Q: The target is a DUF1643 domain-containing protein from Alphaproteobacteria.

Target sequence: MSAVLSPCENYRYRLERNVSMFGPVAAVIMVNPSTADAEVDDATIRRVVGFGKRLGWSKVIVGNVFAYRATDIRHLARASDPVGPDNAMHLREILEAAEVTIVAWGTLSKLPVGLREQWRIVSETAESLTVPLKCFGVTKDGHPRHPLMISYQTALEDWCGV

Starting minibinder: SDIIELFLEVAKEMGNDDIDIAEFKEKIAKLSDEDKEEYRELMRRYRATGDQDYLQEAAMTGNLFN

Modelled complex:
């Protein structure tokens, strides 16, 4: 178990959890971090690990569209840099390390309007690395579902963007 | 409250057996009245229609997904 935080601890760029002894290393890219850290899971991280157990992952690496730690995503607009100065580097490293990459940032309707295009950096980075993206289905706006409120029986499918 | 009952009913349908009920109650208690009513309405619409968009939006209400 580990996490990579900024020195000021306002940003979480990466979180890792071991799932099983064998299996692929998976990445899950969500919207932003909240309370989970190197030692403490939140409900979302427990859910992601649960999917990893069902799908046979050895490890999961969690990244985010925004690295700024906020418990309410509406507060991301209050940060001068909600993405974080090192997030692009960590996202690239996460995508390079993973053998399967899942996007799961949910509908954009709860994000502040000015932040609703940032997901494109994840898509563009994955495309530049020739990394295919998977999801647990999409919302009506075409964005990949957040894992918290979906069944463990939900199959992975390809995600090709909006 | 009806929020808790709605959540537990949906979680059972999804086969979600890793719910921490005390943690969820704490998060619900911290929501504004406006967010609680939004959550309540979205969950009822999900139950009435089966439309996953309502459930996804409810999961994003306030801080429930983190």

A: Every structure and outcome here comes from computational prediction, and none is a measurement.

Q: What does D18E/A48T do to the starting binder?

A: It ranks about the same, so the start remains the reference, the best design so far. In binder helix 2, Glu18 keeps the salt bridge to target Arg47 and the hydrogen bond to Tyr152 that Asp18 makes, and also reaches Arg46. Binder position 48, in helix 3, has no lasting target contact as either residue.

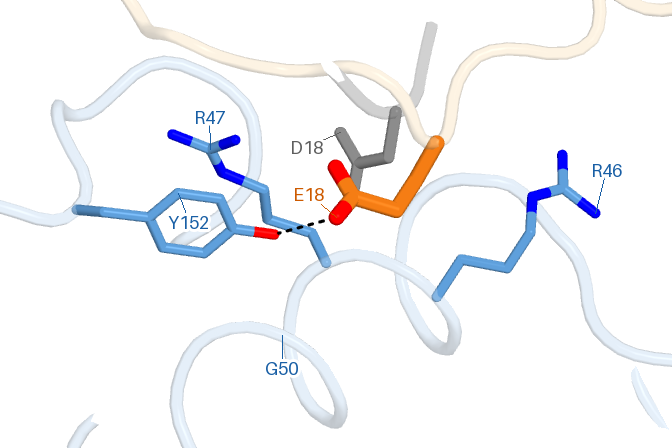
D18E near target Arg46, Arg47 and Tyr152, with the old side chain gray, the new one orange and target residues blue. Only one of the repeated predictions is pictured each time, with dashes for its possible hydrogen bonds; some don't hold up in repeat predictions, and the text doesn't count them.

Q: And Q56M, in helix 4?

A: That is computed to be unfavorable. Binder Gln56 lies against target Thr139, Arg145 and His146, and hydrogen-bonds to the His146 backbone. Methionine has a similar length but lacks the amide, which may be the problem. The mutant's placement is too uncertain to say what Met56 touches.

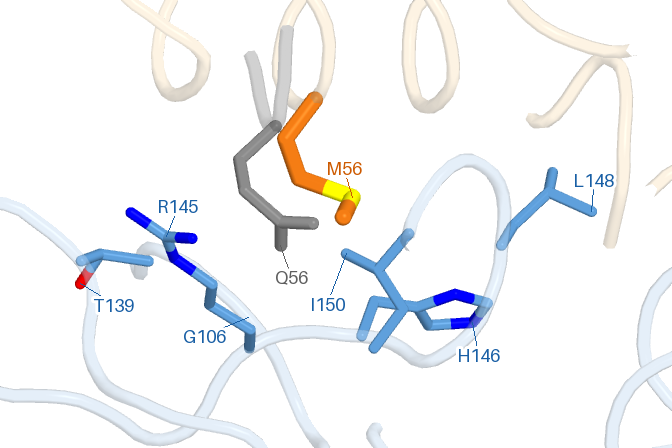
Q56M with target Thr139, Arg145 and His146.

Q: How does I19E fare?

A: It ranks far better and becomes the reference. Ile19, in binder helix 2, has no consistent target contact, whereas Glu19 lies along target Arg46 and forms a salt bridge with it. Binder Asp20 also pairs with Arg46, and Ala11 meets target Met149, while binder Asp18 gives up its bonds to target Arg47 and Tyr152. A long polar side chain may suit this spot better than a branched hydrophobic one, but with so much shifting, the salt bridge need not be the cause.

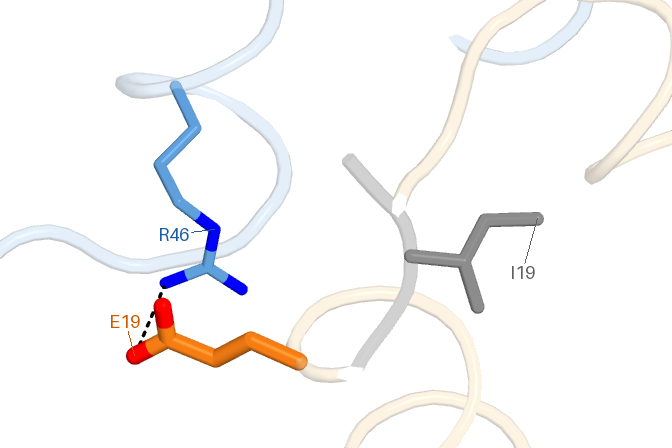
I19E beside target Arg46, with the old binder overlaid on the new pose.

Q: What about E38F, in helix 3?

A: This one is expected to hurt. Binder Glu38 forms a salt bridge with target Lys110, which the uncharged phenylalanine only grazes. Binder Met60 and Thr61 lose their contacts with that lysine too, so the acid may help hold it where they can reach it.

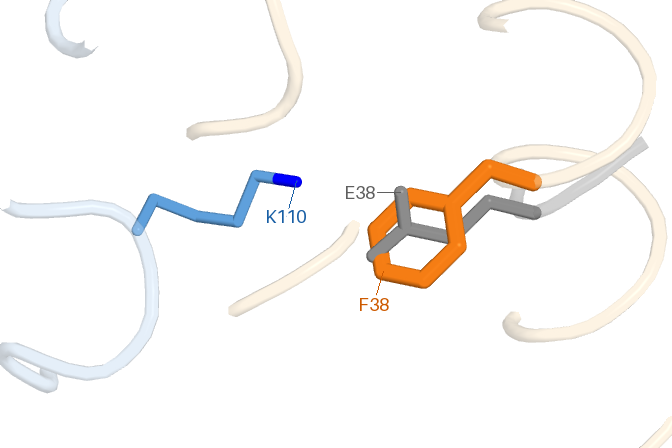
E38F next to target Lys110.

Q: What happens with Q56Y?

A: The mutant ranks worse. In the reference, binder Gln56 hydrogen-bonds to the backbones of target His146 and Leu148. Tyr56 keeps the His146 bond and rests against Thr139, Arg145 and His146, but lacks the Leu148 bond. A rigid ring may fit this stretch of backbone less well than a slender amide.

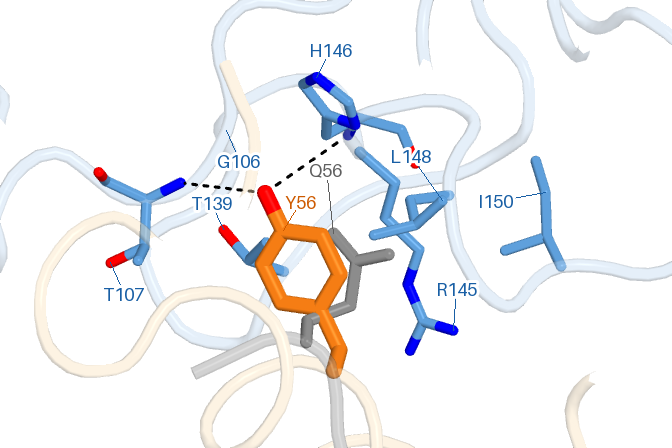
Q56Y among target Thr139, Arg145, His146 and Leu148.

Q: And N16E, in the loop after helix 1?

A: It is a predicted loss. Binder Asn16 only brushes target Arg47 and Met149, and Glu16 gains a salt bridge to Arg47. However, binder Glu19 no longer lies along target Arg46, and binder Glu23 loses its contacts with target Asp42 and Ala43. The new pair may come at the expense of how helix 2 sits.

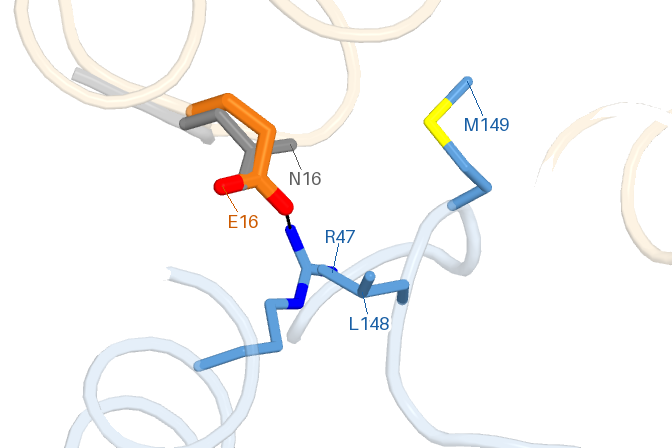
N16E with target Arg47, Leu148 and Met149.

Q: What comes of A11D/N66Y?

A: Together they are computed to be unfavorable. Ala11, in binder helix 1, touches the hydrophobic target Met149, a contact that Asp11 lacks and neighboring Val10 also loses. At the binder's C-terminus, Asn66 hydrogen-bonds to target Asn32 and the Ala70 backbone, while Tyr66 trades those bonds for packing against Val31, Thr71 and Ile73. Either mutation could be responsible.

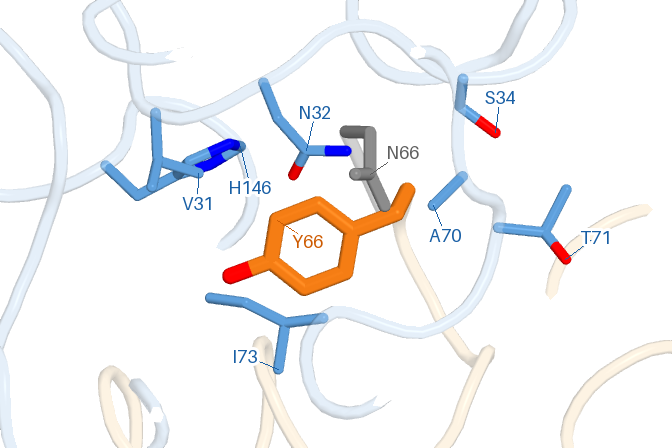
N66Y near target Val31, Asn32, Ala70, Thr71 and Ile73.

Q: How about F24Q, in helix 2?

A: It ranks worse. Binder Phe24 covers target Ala43 and Leu148, both nonpolar, and Gln24 keeps no stable target contact. The salt bridge from binder Glu19 to target Arg46 also disappears. The ring probably helps seat this helix on a hydrophobic patch.

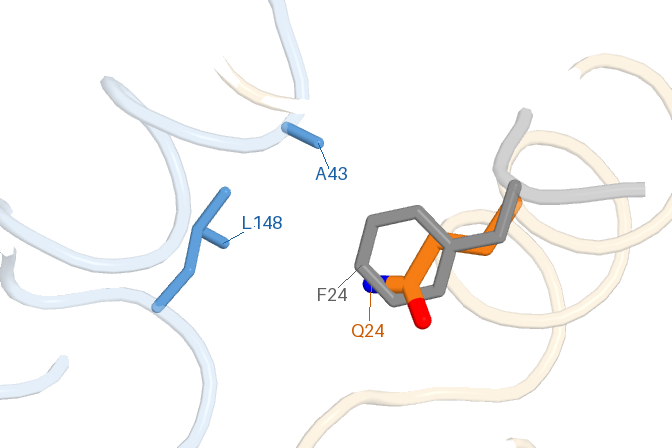
F24Q with target Ala43 and Leu148.

Q: What does D53L do?

A: The prediction is a loss. Asp53, in binder helix 4, sits against target Thr139 and Lys140 and hydrogen-bonds to the Lys140 backbone. Leu53 touches Thr139 and Arg145, but its side chain cannot make that bond, and binder Asp51 loses its salt bridge to target Lys140. A small acid seems better matched to this basic loop.

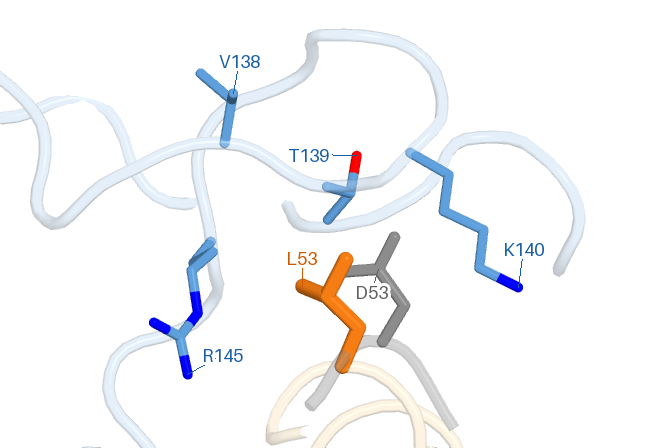
D53L beside target Thr139, Lys140 and Arg145.

Q: And D35R/N63K?

A: The pair is expected to hurt. Asp35, in binder helix 3, forms a salt bridge with target Arg74, though it also lies near the acidic Asp72. Arg35 instead puts a positive charge against Arg74. In the binder's tail, Asn63 touches target Thr71, whereas Lys63 pairs with Asp72. Repulsion from Arg74 might outweigh the new pairing, but the two effects cannot be separated.

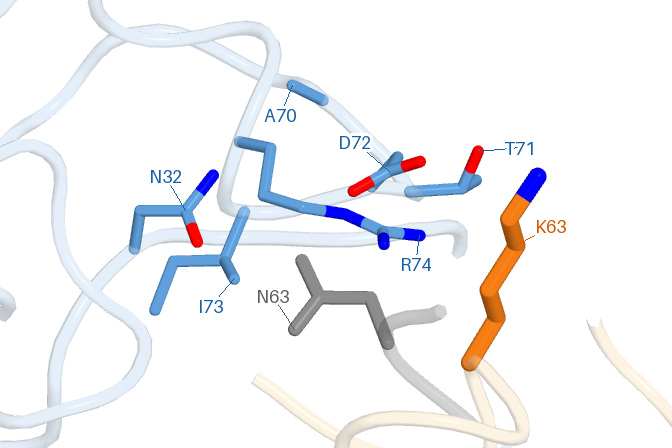
N63K near target Thr71, Asp72 and Arg74.

Q: What about D53R?

A: It ranks far worse. Binder Arg53 still touches target Lys140, but the backbone hydrogen bond and Thr139 contact of Asp53 are gone, as is the salt bridge from binder Asp51. Leucine also forfeits both bonds to Lys140, and the larger drop here plausibly reflects a positive charge entering an already basic region.

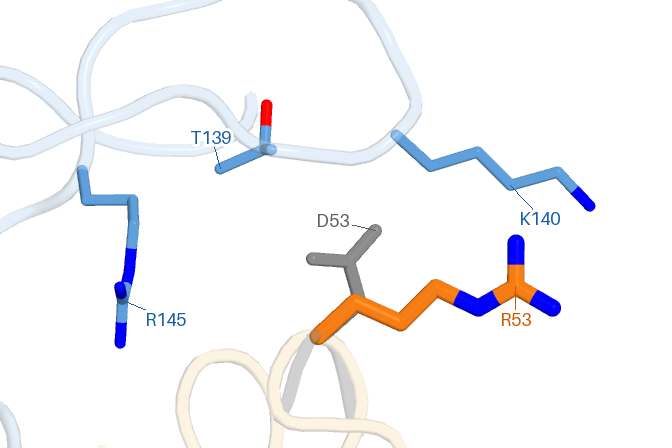
D53R with target Thr139, Lys140 and Arg145.

Q: How does N16H fare?

A: It is a predicted gain and becomes the reference, with I19E retained. Where binder Asn16 makes only glancing contact, His16 nestles against target Arg47 and Leu148 and hydrogen-bonds to the Leu148 backbone, while binder Gln56 loses its own bond there. A polar ring offers both a flat packing surface and a hydrogen-bond donor, which may explain why it does better than asparagine or glutamate.

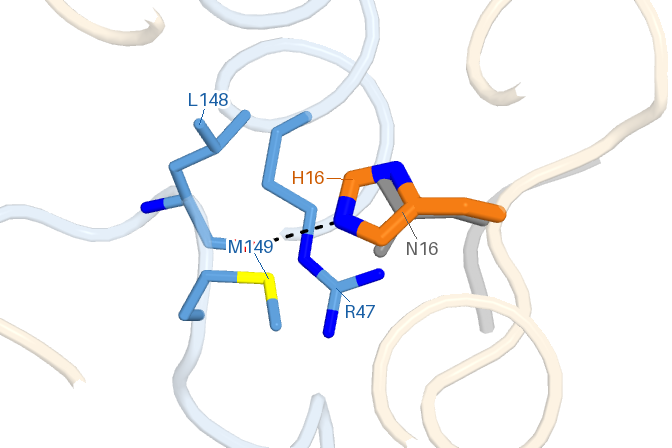
N16H with target Arg47, Leu148 and Met149.

Q: And M14K, at the end of helix 1?

A: The ranking hardly moves, and the reference stands. Like Met14, binder Lys14 uses its backbone to hydrogen-bond to target Arg47, and it still touches Met149, though no longer Ile150. Lysine's long hydrocarbon stem may stand in for much of the methionine.

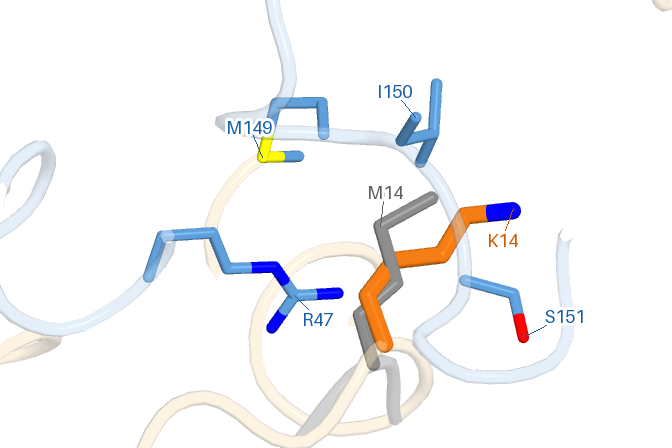
M14K near target Arg47, Met149 and Ile150.

Q: What does L64I do in the tail?

A: It is computed to be neutral and is not adopted. The backbone of binder Leu64 hydrogen-bonds to target Thr44. Ile64 touches target Leu148 instead, and the backbone of binder Asn66 takes over the Thr44 bond, so the tail appears to swap one arrangement for a comparable one.

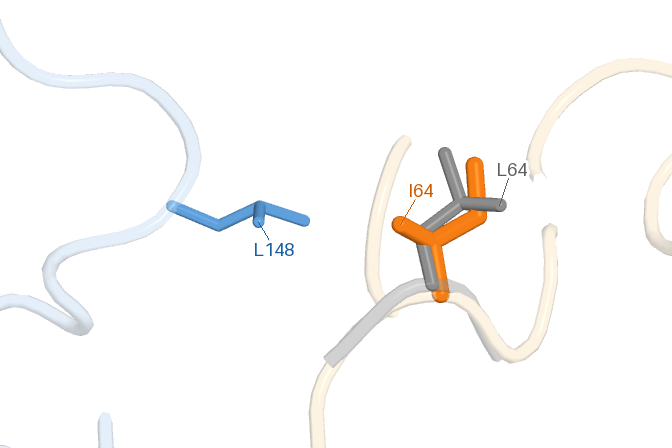
L64I next to target Leu148.

Q: What about Y39L/L64I?

A: This mutant ranks better, and both mutations join I19E and N16H in the reference. Binder position 39, in helix 3, has no persistent target contact as tyrosine or leucine, and Ile64 merely skims target Leu148. The new contacts are in helix 4, where binder Gln56, Glu57 and Ala59 meet target Thr139, Lys110 and Met149, respectively. Since L64I alone is neutral, Y39L seems to contribute, by itself or in combination. It may alter the binder's internal packing, but direct contacts do not explain the result.

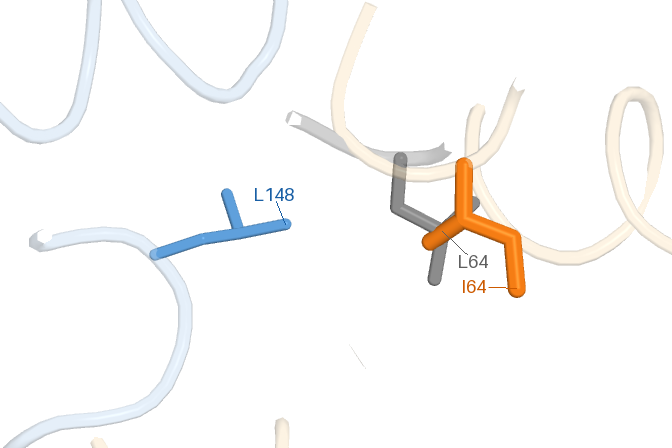
L64I, within the double mutant, beside target Leu148.

Q: And D35N?

A: No real change is predicted, so the reference stays. Binder Asn35 gives up the salt bridge from Asp35 to target Arg74, but turns an unfavorable pairing of acids with target Asp72 into a hydrogen bond. Binder Glu38 also picks up Arg74, so the effects may cancel.

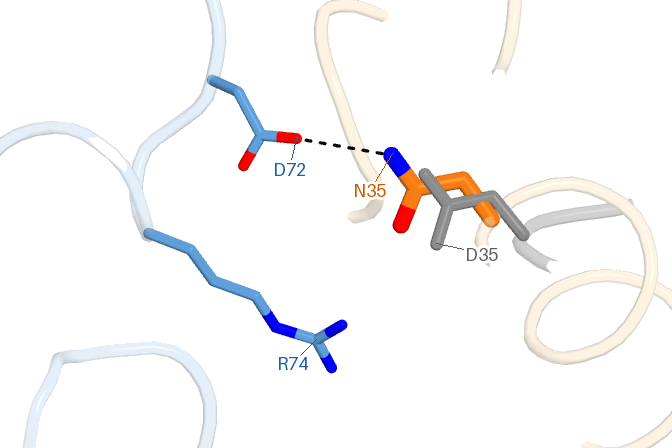
D35N with target Asp72 and Arg74.

Q: What happens with E19R?

A: It ranks level with the reference, which keeps Glu19. Binder Arg19 still lies along target Arg46, but like charges replace the salt bridge. That bridge therefore looks dispensable in this design. Glutamate and arginine are both long, polar and able to reach Arg46, and those shared traits may matter more than the sign of the charge.

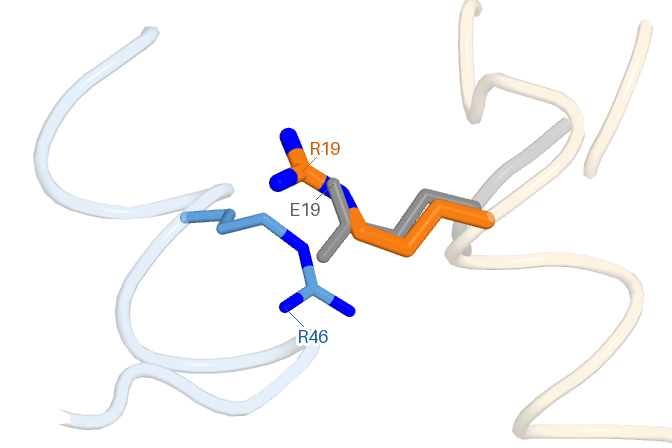
E19R beside target Arg46.

Q: How about Q56R?

A: It is a large predicted loss. Binder Arg56 lacks the contacts of Gln56 with target Thr139 and His146, including the backbone hydrogen bond, and brings its positive charge against Arg145. Binder Asp53 pairs with that arginine but loses target Thr139 and its bond to the Lys140 backbone. Repulsion probably compounds a poor fit at a site where methionine and tyrosine also rank below glutamine.

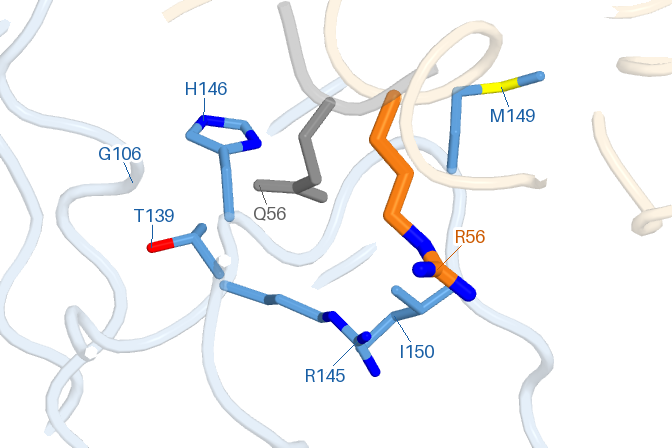
Q56R among target Thr139, Arg145 and His146.

Q: Which design is best overall?

A: The one carrying N16H/I19E/Y39L/L64I. It ranks far better than the start, and its interface is predicted with confidence.

Final sequence: SDIIELFLEVAKEMGHDDEDIAEFKEKIAKLSDEDKEELRELMRRYRATGDQDYLQEAAMTGNIFN

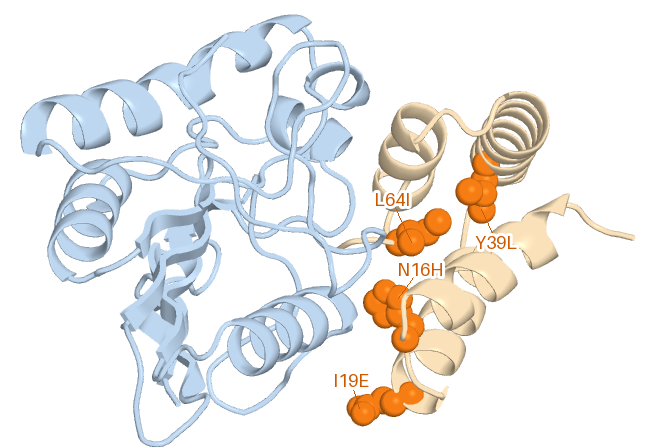
The final complex, with the target pale blue, the binder pale orange and side chains that differ from the start as orange spheres.

Q: What does this target want from a binder?

A: The predictions favor a nonpolar center bordered by well-placed polar groups. Binder Phe7, Val10, Ala11, Met14, Leu55 and Ala59 surround target Met149, and binder Phe24 covers target Ala43 and Leu148. Hydrogen bonds to the target's backbone appear especially valuable: the favored binder residues are a histidine at 16 for Leu148, an aspartate at 53 for Lys140 and a glutamine at 56 for His146.

At the edges, the predictions favor an acid at binder position 38 for target Lys110, and a long polar side chain at 19, beside the binder's Asp20 and Glu23, for target Arg46. Binder positions 14 and 35 tolerate lysine and asparagine, respectively. Leu39 with Ile64 is favored for less clear reasons.

Positive charge at binder positions 53 or 56 is expected to hurt most. The predictions also disfavor leucine at 53, methionine or tyrosine at 56, phenylalanine at 38, glutamine at 24 and glutamate at 16. Asp11 with Tyr66, and Arg35 with Lys63, are disfavored as pairs. An added salt bridge does not guarantee a predicted gain, particularly when neighboring contacts are lost along the way.